# Tuning a nanobody against the HicB antitoxin

The surface this nanobody covers on HicB, a bacterial type II toxin-antitoxin system antitoxin, spans several strands, a helix and neighbouring loops. It mixes hydrophobic side chains, exposed backbone and charged groups. All structures and binding outcomes here come from computation, not measurement.

Target sequence: MYDFSVMFQPAEEGGYDVFVPALPGCVTQGDSLEEAKRMAEDAIRLYCESLIASGEPIPQRSGEFVGHVRIAAEPA

Starting nanobody: QVQLVESGGGLVQAGGTLKLSCAASGSVSISDTAAWYRQAPGKQRELVASINADGRLIYADSVKGRFTISKDNAENTLYLRMNSLKPEDTAVYYCKAYEEYEYYVNSYWGQGTQVTVSS

Predicted starting complex, target first:
């Protein structure tokens, strides 16, 4: 069982660019967040299959957290 | 000015071969991850193939064994050789270049080149 952090970046044309920091070059995209998540799972599978086929270890990162911090500003 | 220019598209009969090129210019480089995407009418864009900075090749299941992605860093050019073409490969093919950072990317699209595969 492998667990990867996935970045979903809103694209200027709409939808999301998808990339996986632990897997350099593992990229895809989706028109919605839901689709981008499905595409990410497929892209990660393909990348990991390529690693296994070449005899390379599957990289893992643990303890990562990406989050949002909200602040309020006073009205003028 | 367009910094990624695709070429090599056209009309081809099923079973045929085409070679697409994507020339990068200006500050845009294909030395990091670069990829081909395609979009058929009424469908979403999908990843076709990618090649990363280390030369790792990734192919969508629908094109494995038929398509080959490659790049020439000296010419700053990405390629896609398409063999055994099928009508379902009909789409606009887009080149995309990535500048990868730890937790974000910058990316750049080309304008696309039409590939039409007739039966």
């Amino acid at each position: 069982m492998y667990d990867f952090s996935v970045m979903f970046q809103p694209a200027e044309e709409g939808g999301y660019d998808v990339f996986v920091p632990a897997l350099p070059g593992c990229v895809t995209q989706g028109d919605s967040l839901e689709e981008a998540k499905r595409m990410a799972e497929d892209a990660i599978r393909l990348y990991c299959e390529s690693l296994i086929a070449s005899g390379e270890p599957i990289p893992q990162r643990s303890g990562e957290f990406v989050g949002h911090v909200r602040i309020a500003a006073e009205p003028a | 000015q367009v910094q990624l220019v695709e070429s090599g598209g056209g009309l081809v009969q099923a079973g045929g071969t085409l070679k697409l090129s994507c020339a990068a210019s200006g500050s845009v480089s294909i030395s990091d991850t670069a990829a081909w995407y395609r979009q058929a009418p009424g469908k979403q864009r999908e990843l076709v193939a990618s090649i990363n900075a280390d030369g790792r090749l990734i192919y969508a299941d629908s094109v494995k064994g038929r398509f080959t992605i490659s790049k020439d860093n000296a010419e700053n050019t990405l390629y896609l050789r398409m063999n055994s073409l099928k009508p379902e490969d009909t789409a606009v093919y887009y080149c995309k270049a990535y500048e990868e950072y730890e937790y974000y990317v910058n990316s750049y699209w080309g304008q696309g080149t039409q590939v039409t595969v007739s039966s």

Residues are numbered sequentially along each chain, not by an antibody scheme. Each design mutates the template, meaning the best design so far, and is compared with it.

## Design 1: I58Y

Q: The binder's I58, in CDR2, rests against L46 and Y47 of the target helix. What happens to affinity when I58Y is introduced?

A: Predicted affinity falls sharply, and no reliable binding pose emerges. Tyrosine is longer than isoleucine and ends in a polar hydroxyl, so it probably fits this hydrophobic contact poorly.

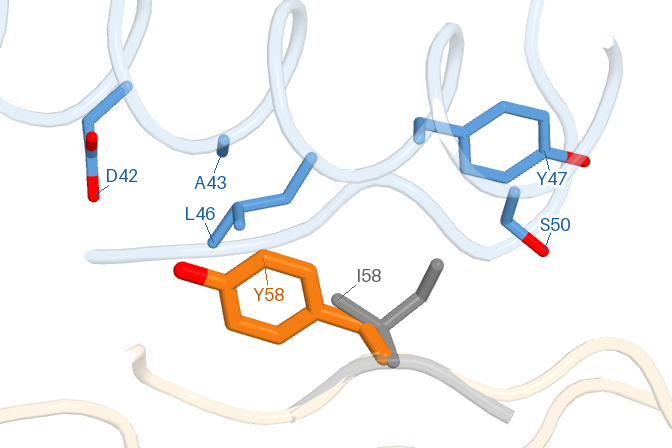
I58Y laid onto the template's pose near target L46, Y47 and S50, with the old side chain gray, the new one orange and target residues blue. Only one of the repeated predictions is pictured each time, with dashes for its possible hydrogen bonds; a bond that most other predictions lack is treated as absent in the text.

## Design 2: Y98L

Q: The binder's Y98, in CDR3, lies against target V27. Does Y98L leave binding unchanged?

A: No, predicted binding goes down, and the complex cannot be modelled with confidence. Leucine is hydrophobic too, so greasiness alone seems insufficient. Tyrosine's particular shape may matter.

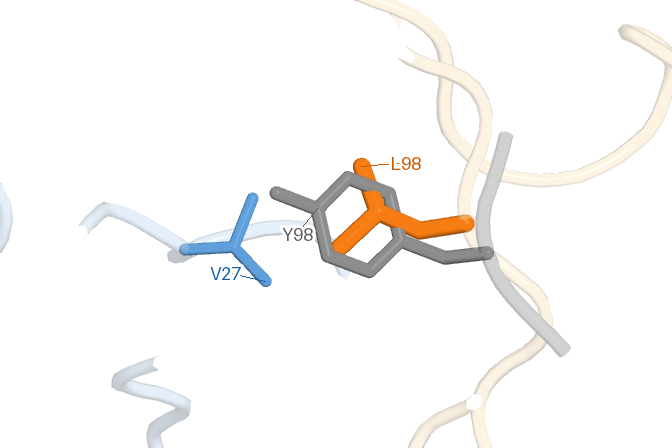
Y98L beside target V27.

## Design 3: L57S+Y98V+Y101K

Q: The binder's L57 (CDR2) grazes target S50, while in CDR3, Y98 meets target V27 and Y101 brushes target F19. Should L57S+Y98V+Y101K be avoided?

A: Yes, predicted binding drops. V98 still reaches V27, K101 still brushes F19, and S57 gains a backbone hydrogen bond to S50. The binder's R56 also bonds to target S54. However, binder T33 loses target V27, binder Y37 loses target T28, and the salt bridge from binder E102 to target R61 breaks. These losses may outweigh the gains, but no single mutation can be blamed.

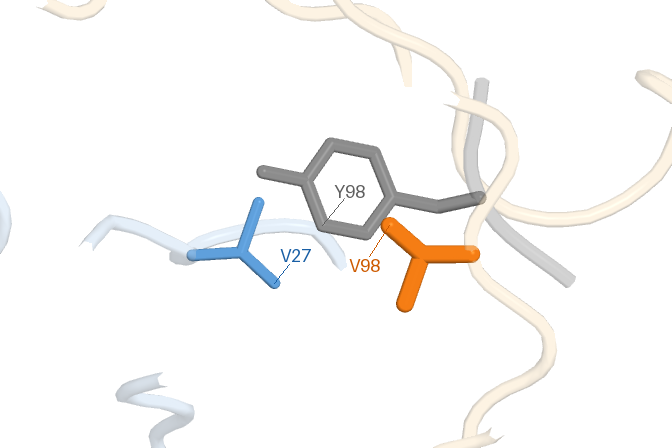
Y98V next to target V27.

## Design 4: I30V+T33V+Y98W

Q: In CDR1, the binder's I30 has no lasting target contact and T33 sits against target G25 and V27, the valine that binder Y98 also touches. How does I30V+T33V+Y98W look for binding?

A: Poor; modelled binding deteriorates. V30 stays out of contact, V33 keeps both partners, and W98 adds target T28 and a hydrogen bond to target D17. Binder K96 and E100 gain packing too. Yet binder N52 loses its hydrogen bond to the target's P24 backbone, binder D61 its salt bridge to target R45, and binder Y37 its contact with target T28. The larger ring may shift the binder, though its effect is not isolated.

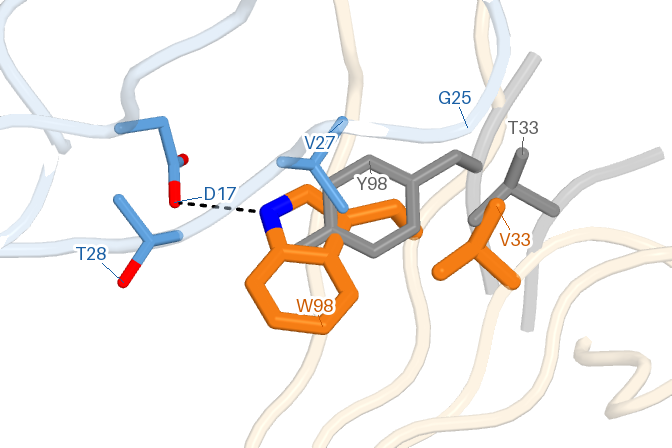
Y98W and T33V with target D17, G25, V27 and T28.

## Design 5: Y103W

Q: The binder's Y103, in CDR3, leans on target P21 and hydrogen-bonds to target E64. How would Y103W change engagement with the target?

A: Predicted engagement stays about the same, and the template is retained. W103 trades those contacts for glancing ones with target M7, Q9, F19 and V66, while binder E102 loses its bridge to target R61. A broad ring may compensate by touching more surface lightly.

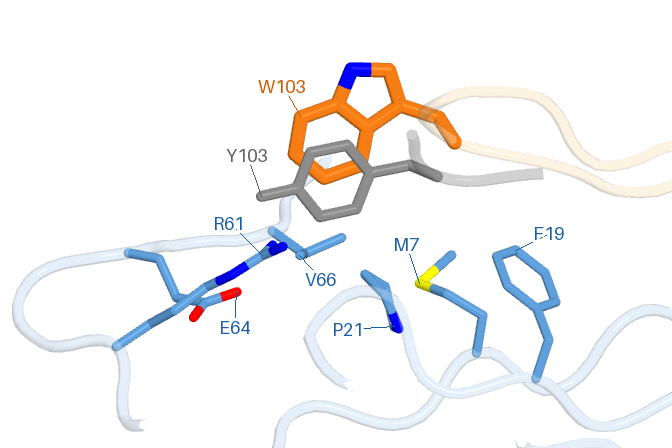
Y103W among target M7, F19, P21, R61, E64 and V66.

## Design 6: Y101G

Q: The binder's Y101 only skims target F19. Does the Y101G variant represent an improvement?

A: No, a predicted regression. G101 makes no lasting contact, and both its neighbours suffer: E100 loses a hydrogen bond to the target's G25 backbone, and E102 its bridge to target R61. Glycine's flexibility probably loosens the loop that positions them.

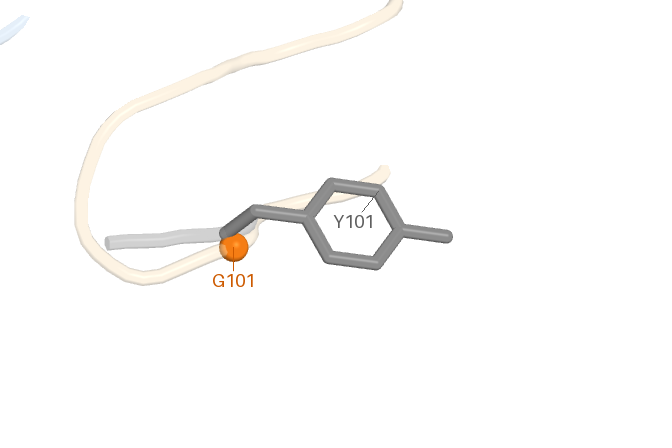
Y101G, with no target residue close enough to be drawn.

## Design 7: T33V

Q: The binder's T33 contacts target G25 and V27. What happens to affinity with T33V alone?

A: Computed affinity falls. V33 keeps G25 but loses V27. Further away, the binder's Y37, K64 and Y103 lose contact with target T28, E49 and P21, respectively. Valine has nearly threonine's shape, so the missing hydroxyl may matter. This mutation could also explain part of design 4's decline.

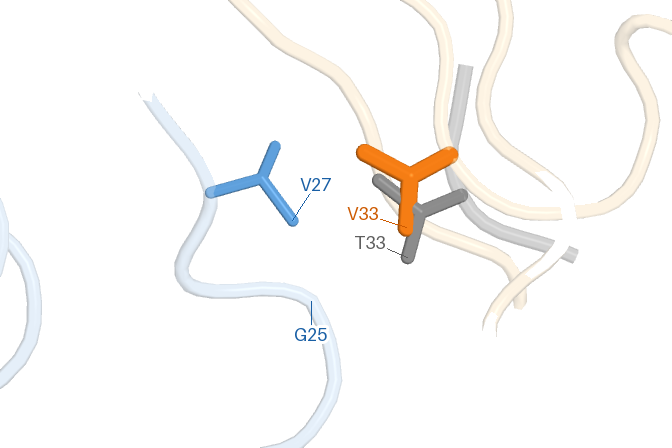
T33V beside target G25 and V27.

## Design 8: Y98N+Y103F+Y104H

Q: In the binder's CDR3, Y98 meets target V27, Y103 engages target P21 and E64, and Y104 grazes target Q9 and F19. Does Y98N+Y103F+Y104H leave binding unchanged?

A: No, predicted binding goes down steeply, leaving no trustworthy pose. Asparagine offers V27 little hydrophobic surface, and phenylalanine lacks the hydroxyl that could bond to E64. Either may contribute, as may the histidine.

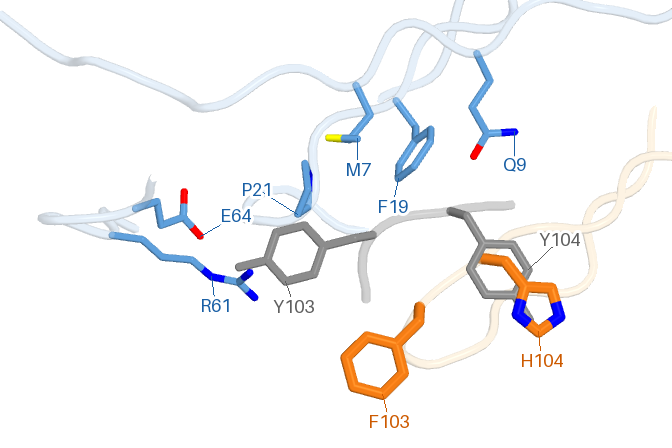
Y103F and Y104H laid onto the template's pose near target Q9, F19, P21 and E64.

## Design 9: T33E

Q: The binder's T33 nestles against target G25 and V27. Should T33E be avoided?

A: Yes, predicted binding drops heavily, and the model finds no convincing placement. Glutamate likely forces a long, charged side chain into a tight spot with no countercharge. Together with T33V, this suggests a preference for something small, polar and uncharged.

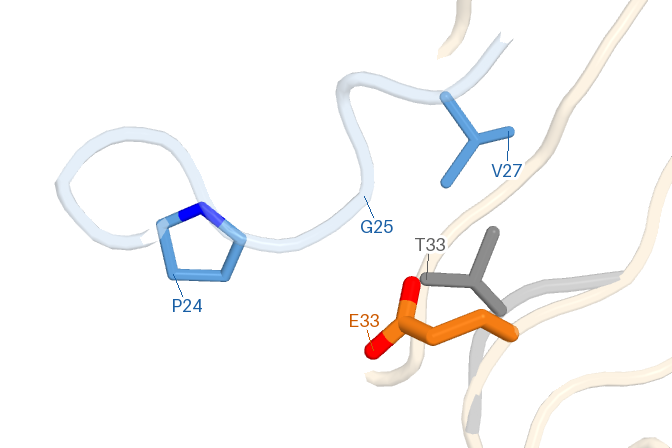
T33E laid onto the template's pose by target P24, G25 and V27.

## Design 10: Y104R

Q: The binder's Y104 makes only glancing contact with target Q9 and F19. How does Y104R look for binding?

A: Promising: predicted binding improves, and this becomes the template. R104 touches the same residues just as lightly. A positive charge might suit this acidic target, but no new salt bridge appears, and the contacts do not explain the gain.

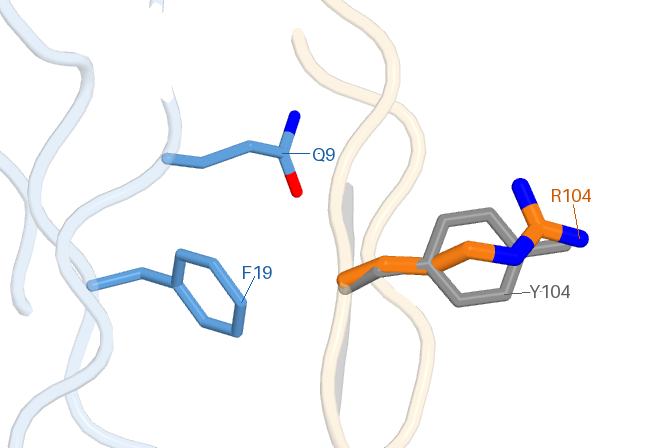
Y104R near target Q9 and F19.

## Design 11: Y59L

Q: The binder's Y59, in CDR2, just reaches target L46. How would Y59L change engagement?

A: It leaves modelled engagement essentially unchanged, so the Y104R template stays. L59 brushes L46 as the tyrosine does, suggesting that this peripheral position does not need a ring.

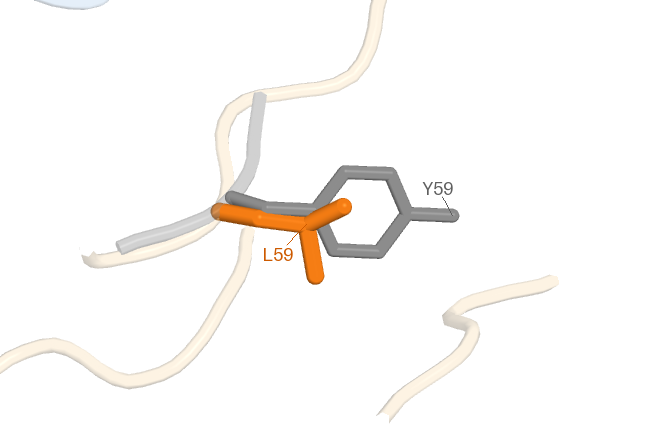
Y59L, with no target residue near enough to be drawn.

## Design 12: N52L

Q: The binder's N52, in CDR2, hydrogen-bonds to the backbone of target P24. Is the N52L variant an improvement?

A: No, a large predicted regression, with no dependable pose. Leucine is similar in size but cannot make that side-chain hydrogen bond, so it probably covers a polar backbone group without satisfying it.

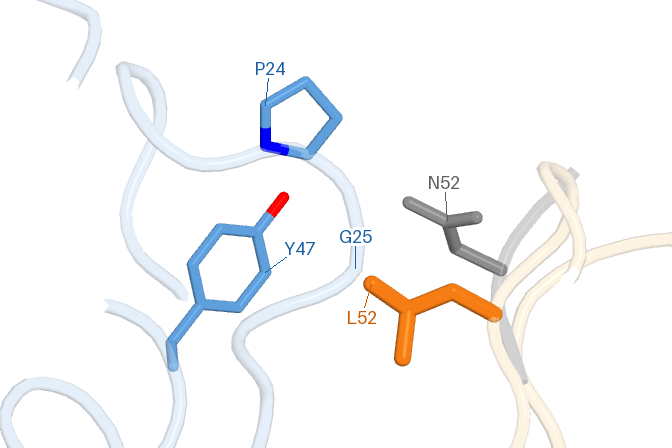
N52L with target P24, G25 and Y47.

## Design 13: R56H+K96H+V105T

Q: The binder's R56 (CDR2) lies along target Y47 and L51, hydrogen-bonds to target S50 and S54, and pairs with target E56. In CDR3, K96 forms a salt bridge with target D17, while V105 touches target D17 and F19 and makes a backbone hydrogen bond to target Q9. What does R56H+K96H+V105T do to affinity?

A: Predicted affinity plunges, and no credible complex forms in the model. Histidine is shorter and mostly uncharged, so both salt bridges are probably lost, while threonine brings polarity next to F19. Their separate costs are unknown.

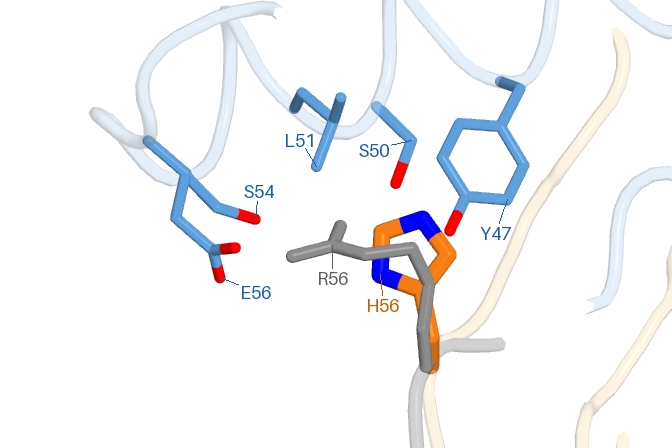
R56H by target Y47, S50, L51, S54 and E56.

## Design 14: K96N+Y103S+V105T

Q: The binder's K96 pairs with target D17, Y103 contacts target P21, E64 and V66, and V105 meets target Q9, D17 and F19. Does K96N+Y103S+V105T leave binding unchanged?

A: No, computed binding goes far down, and the pose is uncertain. The set removes a charge, a ring and some hydrophobic surface from CDR3. It shares V105T and the loss of K96 with design 13, making both suspects without isolating either.

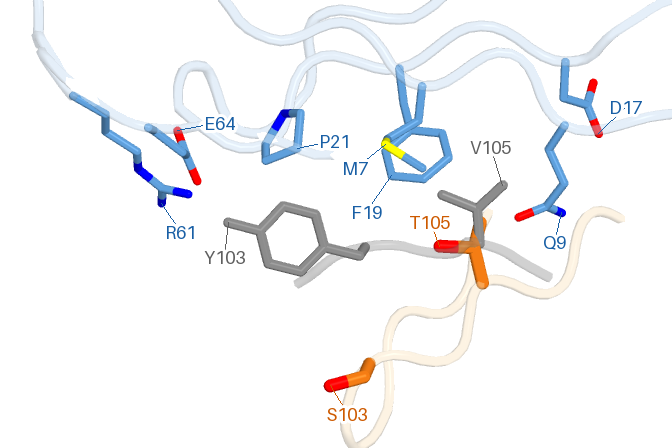
Y103S and V105T laid onto the template's pose near target Q9, D17, F19, P21 and E64.

## Design 15: N52Y+R56F+Y103K

Q: The binder's N52 bonds to the target's P24 backbone, R56 spans the target from Y47 to E56, and Y103 meets target P21, E64 and V66. Should N52Y+R56F+Y103K be avoided?

A: Yes, predicted binding drops severely, without a reliable pose. Tyrosine may crowd the P24 loop, phenylalanine cannot reproduce arginine's polar bonds, and lysine lacks a ring to lay against P21. Any of these could be responsible.

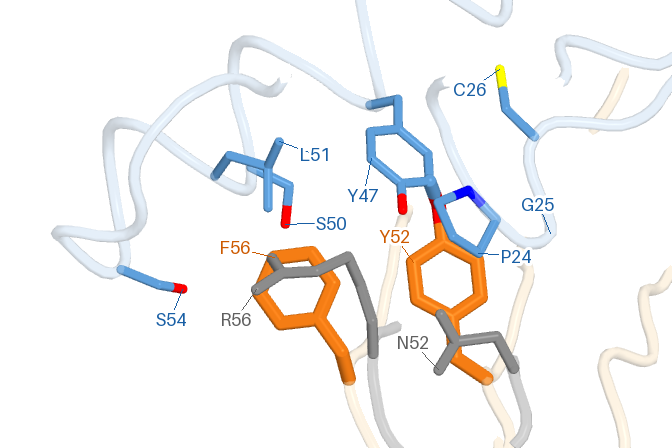
R56F and N52Y near target P24, G25, Y47, S50, L51 and S54.

## Design 16: V105L

Q: The binder's V105 sits against target D17 and F19, with a backbone hydrogen bond to target Q9. How does V105L look for binding?

A: Promising: modelled binding improves, and the template now carries Y104R+V105L. L105 keeps all those contacts, and binder E100 gains packing against target P24. Leucine's extra reach may fill the space beside F19 better and help seat the loop.

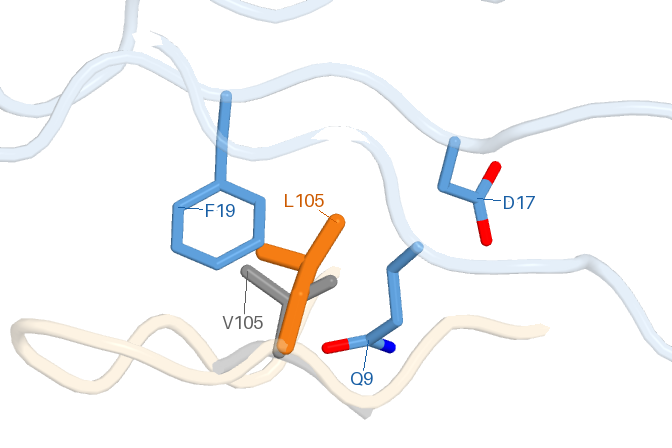
V105L with target Q9, D17 and F19.

## Design 17: Y98F+E100Y+L105V

Q: The binder's Y98 touches target V27, E100 meets target P24 and bonds to the G25 backbone, and L105 contacts target Q9, D17 and F19. How would Y98F+E100Y+L105V change engagement?

A: It greatly weakens predicted engagement, and no well-defined pose remains. L105V undoes the previous gain, but valine supports a pose in earlier templates. That points toward the lost hydroxyl at 98, the new ring at 100, or the combination.

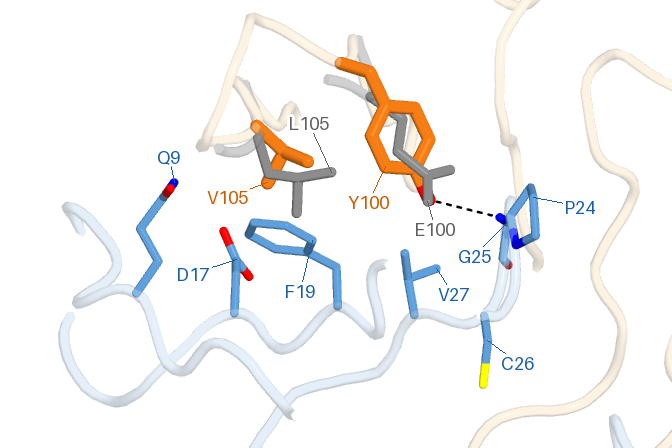
E100Y and L105V near target Q9, D17, F19, P24, G25 and V27.

## Design 18: D54E+L57D+R104Y

Q: In the binder's CDR2, D54 has no persistent target contact and L57 grazes target S50. In CDR3, R104 skims target Q9 and F19. Is the D54E+L57D+R104Y variant an improvement?

A: Yes, a predicted improvement, and it becomes the template. E54 remains out of contact, D57 and Y104 touch as lightly as their predecessors, and binder Y37 loses target T28. The contacts do not explain the gain, and no mutation can take sole credit. Since the binder becomes more negative, simple charge attraction looks doubtful as a general explanation for design 10.

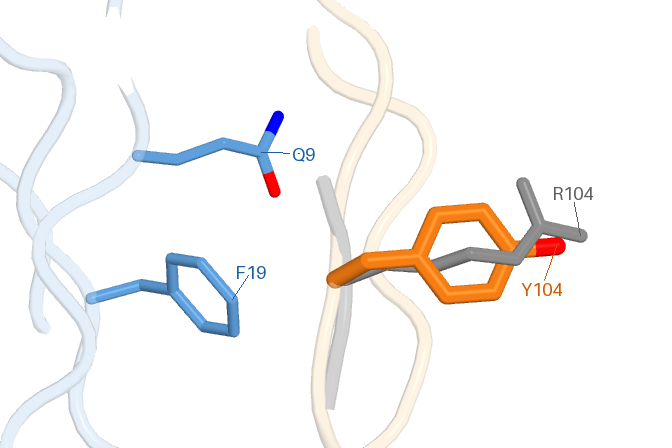
R104Y beside target Q9 and F19.

## What this target wants from a binder

Design 18 is the best overall. It differs from the start by D54E+L57D+V105L and is predicted to bind far better, with moderate confidence in the modelled interface.

Final sequence: QVQLVESGGGLVQAGGTLKLSCAASGSVSISDTAAWYRQAPGKQRELVASINAEGRDIYADSVKGRFTISKDNAENTLYLRMNSLKPEDTAVYYCKAYEEYEYYLNSYWGQGTQVTVSS

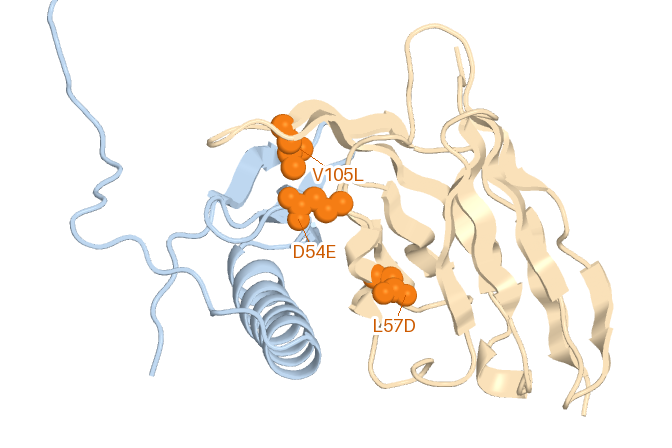
The final complex, with the target pale blue, the binder pale orange and side chains that differ from the start as orange spheres.

Along the target helix, the predictions favor a branched hydrophobe, isoleucine, at binder position 58 against target L46 and Y47. They also favor keeping binder R56, whose length and charge combine packing, hydrogen bonds and a salt bridge to target E56. By the target's P24 and G25, they favor small, neutral polar side chains: binder T33 and N52.

In CDR3, they favor Y98 against target V27, leucine at 105 against target F19, and a large aromatic at 103. Binder K96, paired with target D17, and E100, bonded to the target's G25 backbone, also look worth keeping, although they, like R56, are only mutated in combination. The framework adds modelled salt bridges from binder D61 and K64 to target R45 and E49. Lightly engaged binder positions 54, 57, 59 and 104 appear to have room for variation.

The predictions argue against tyrosine at binder position 58, valine or glutamate at 33, leucine at 52 or 98, and glycine at 101, where even a residue that hardly meets the target may hold its neighbours in place.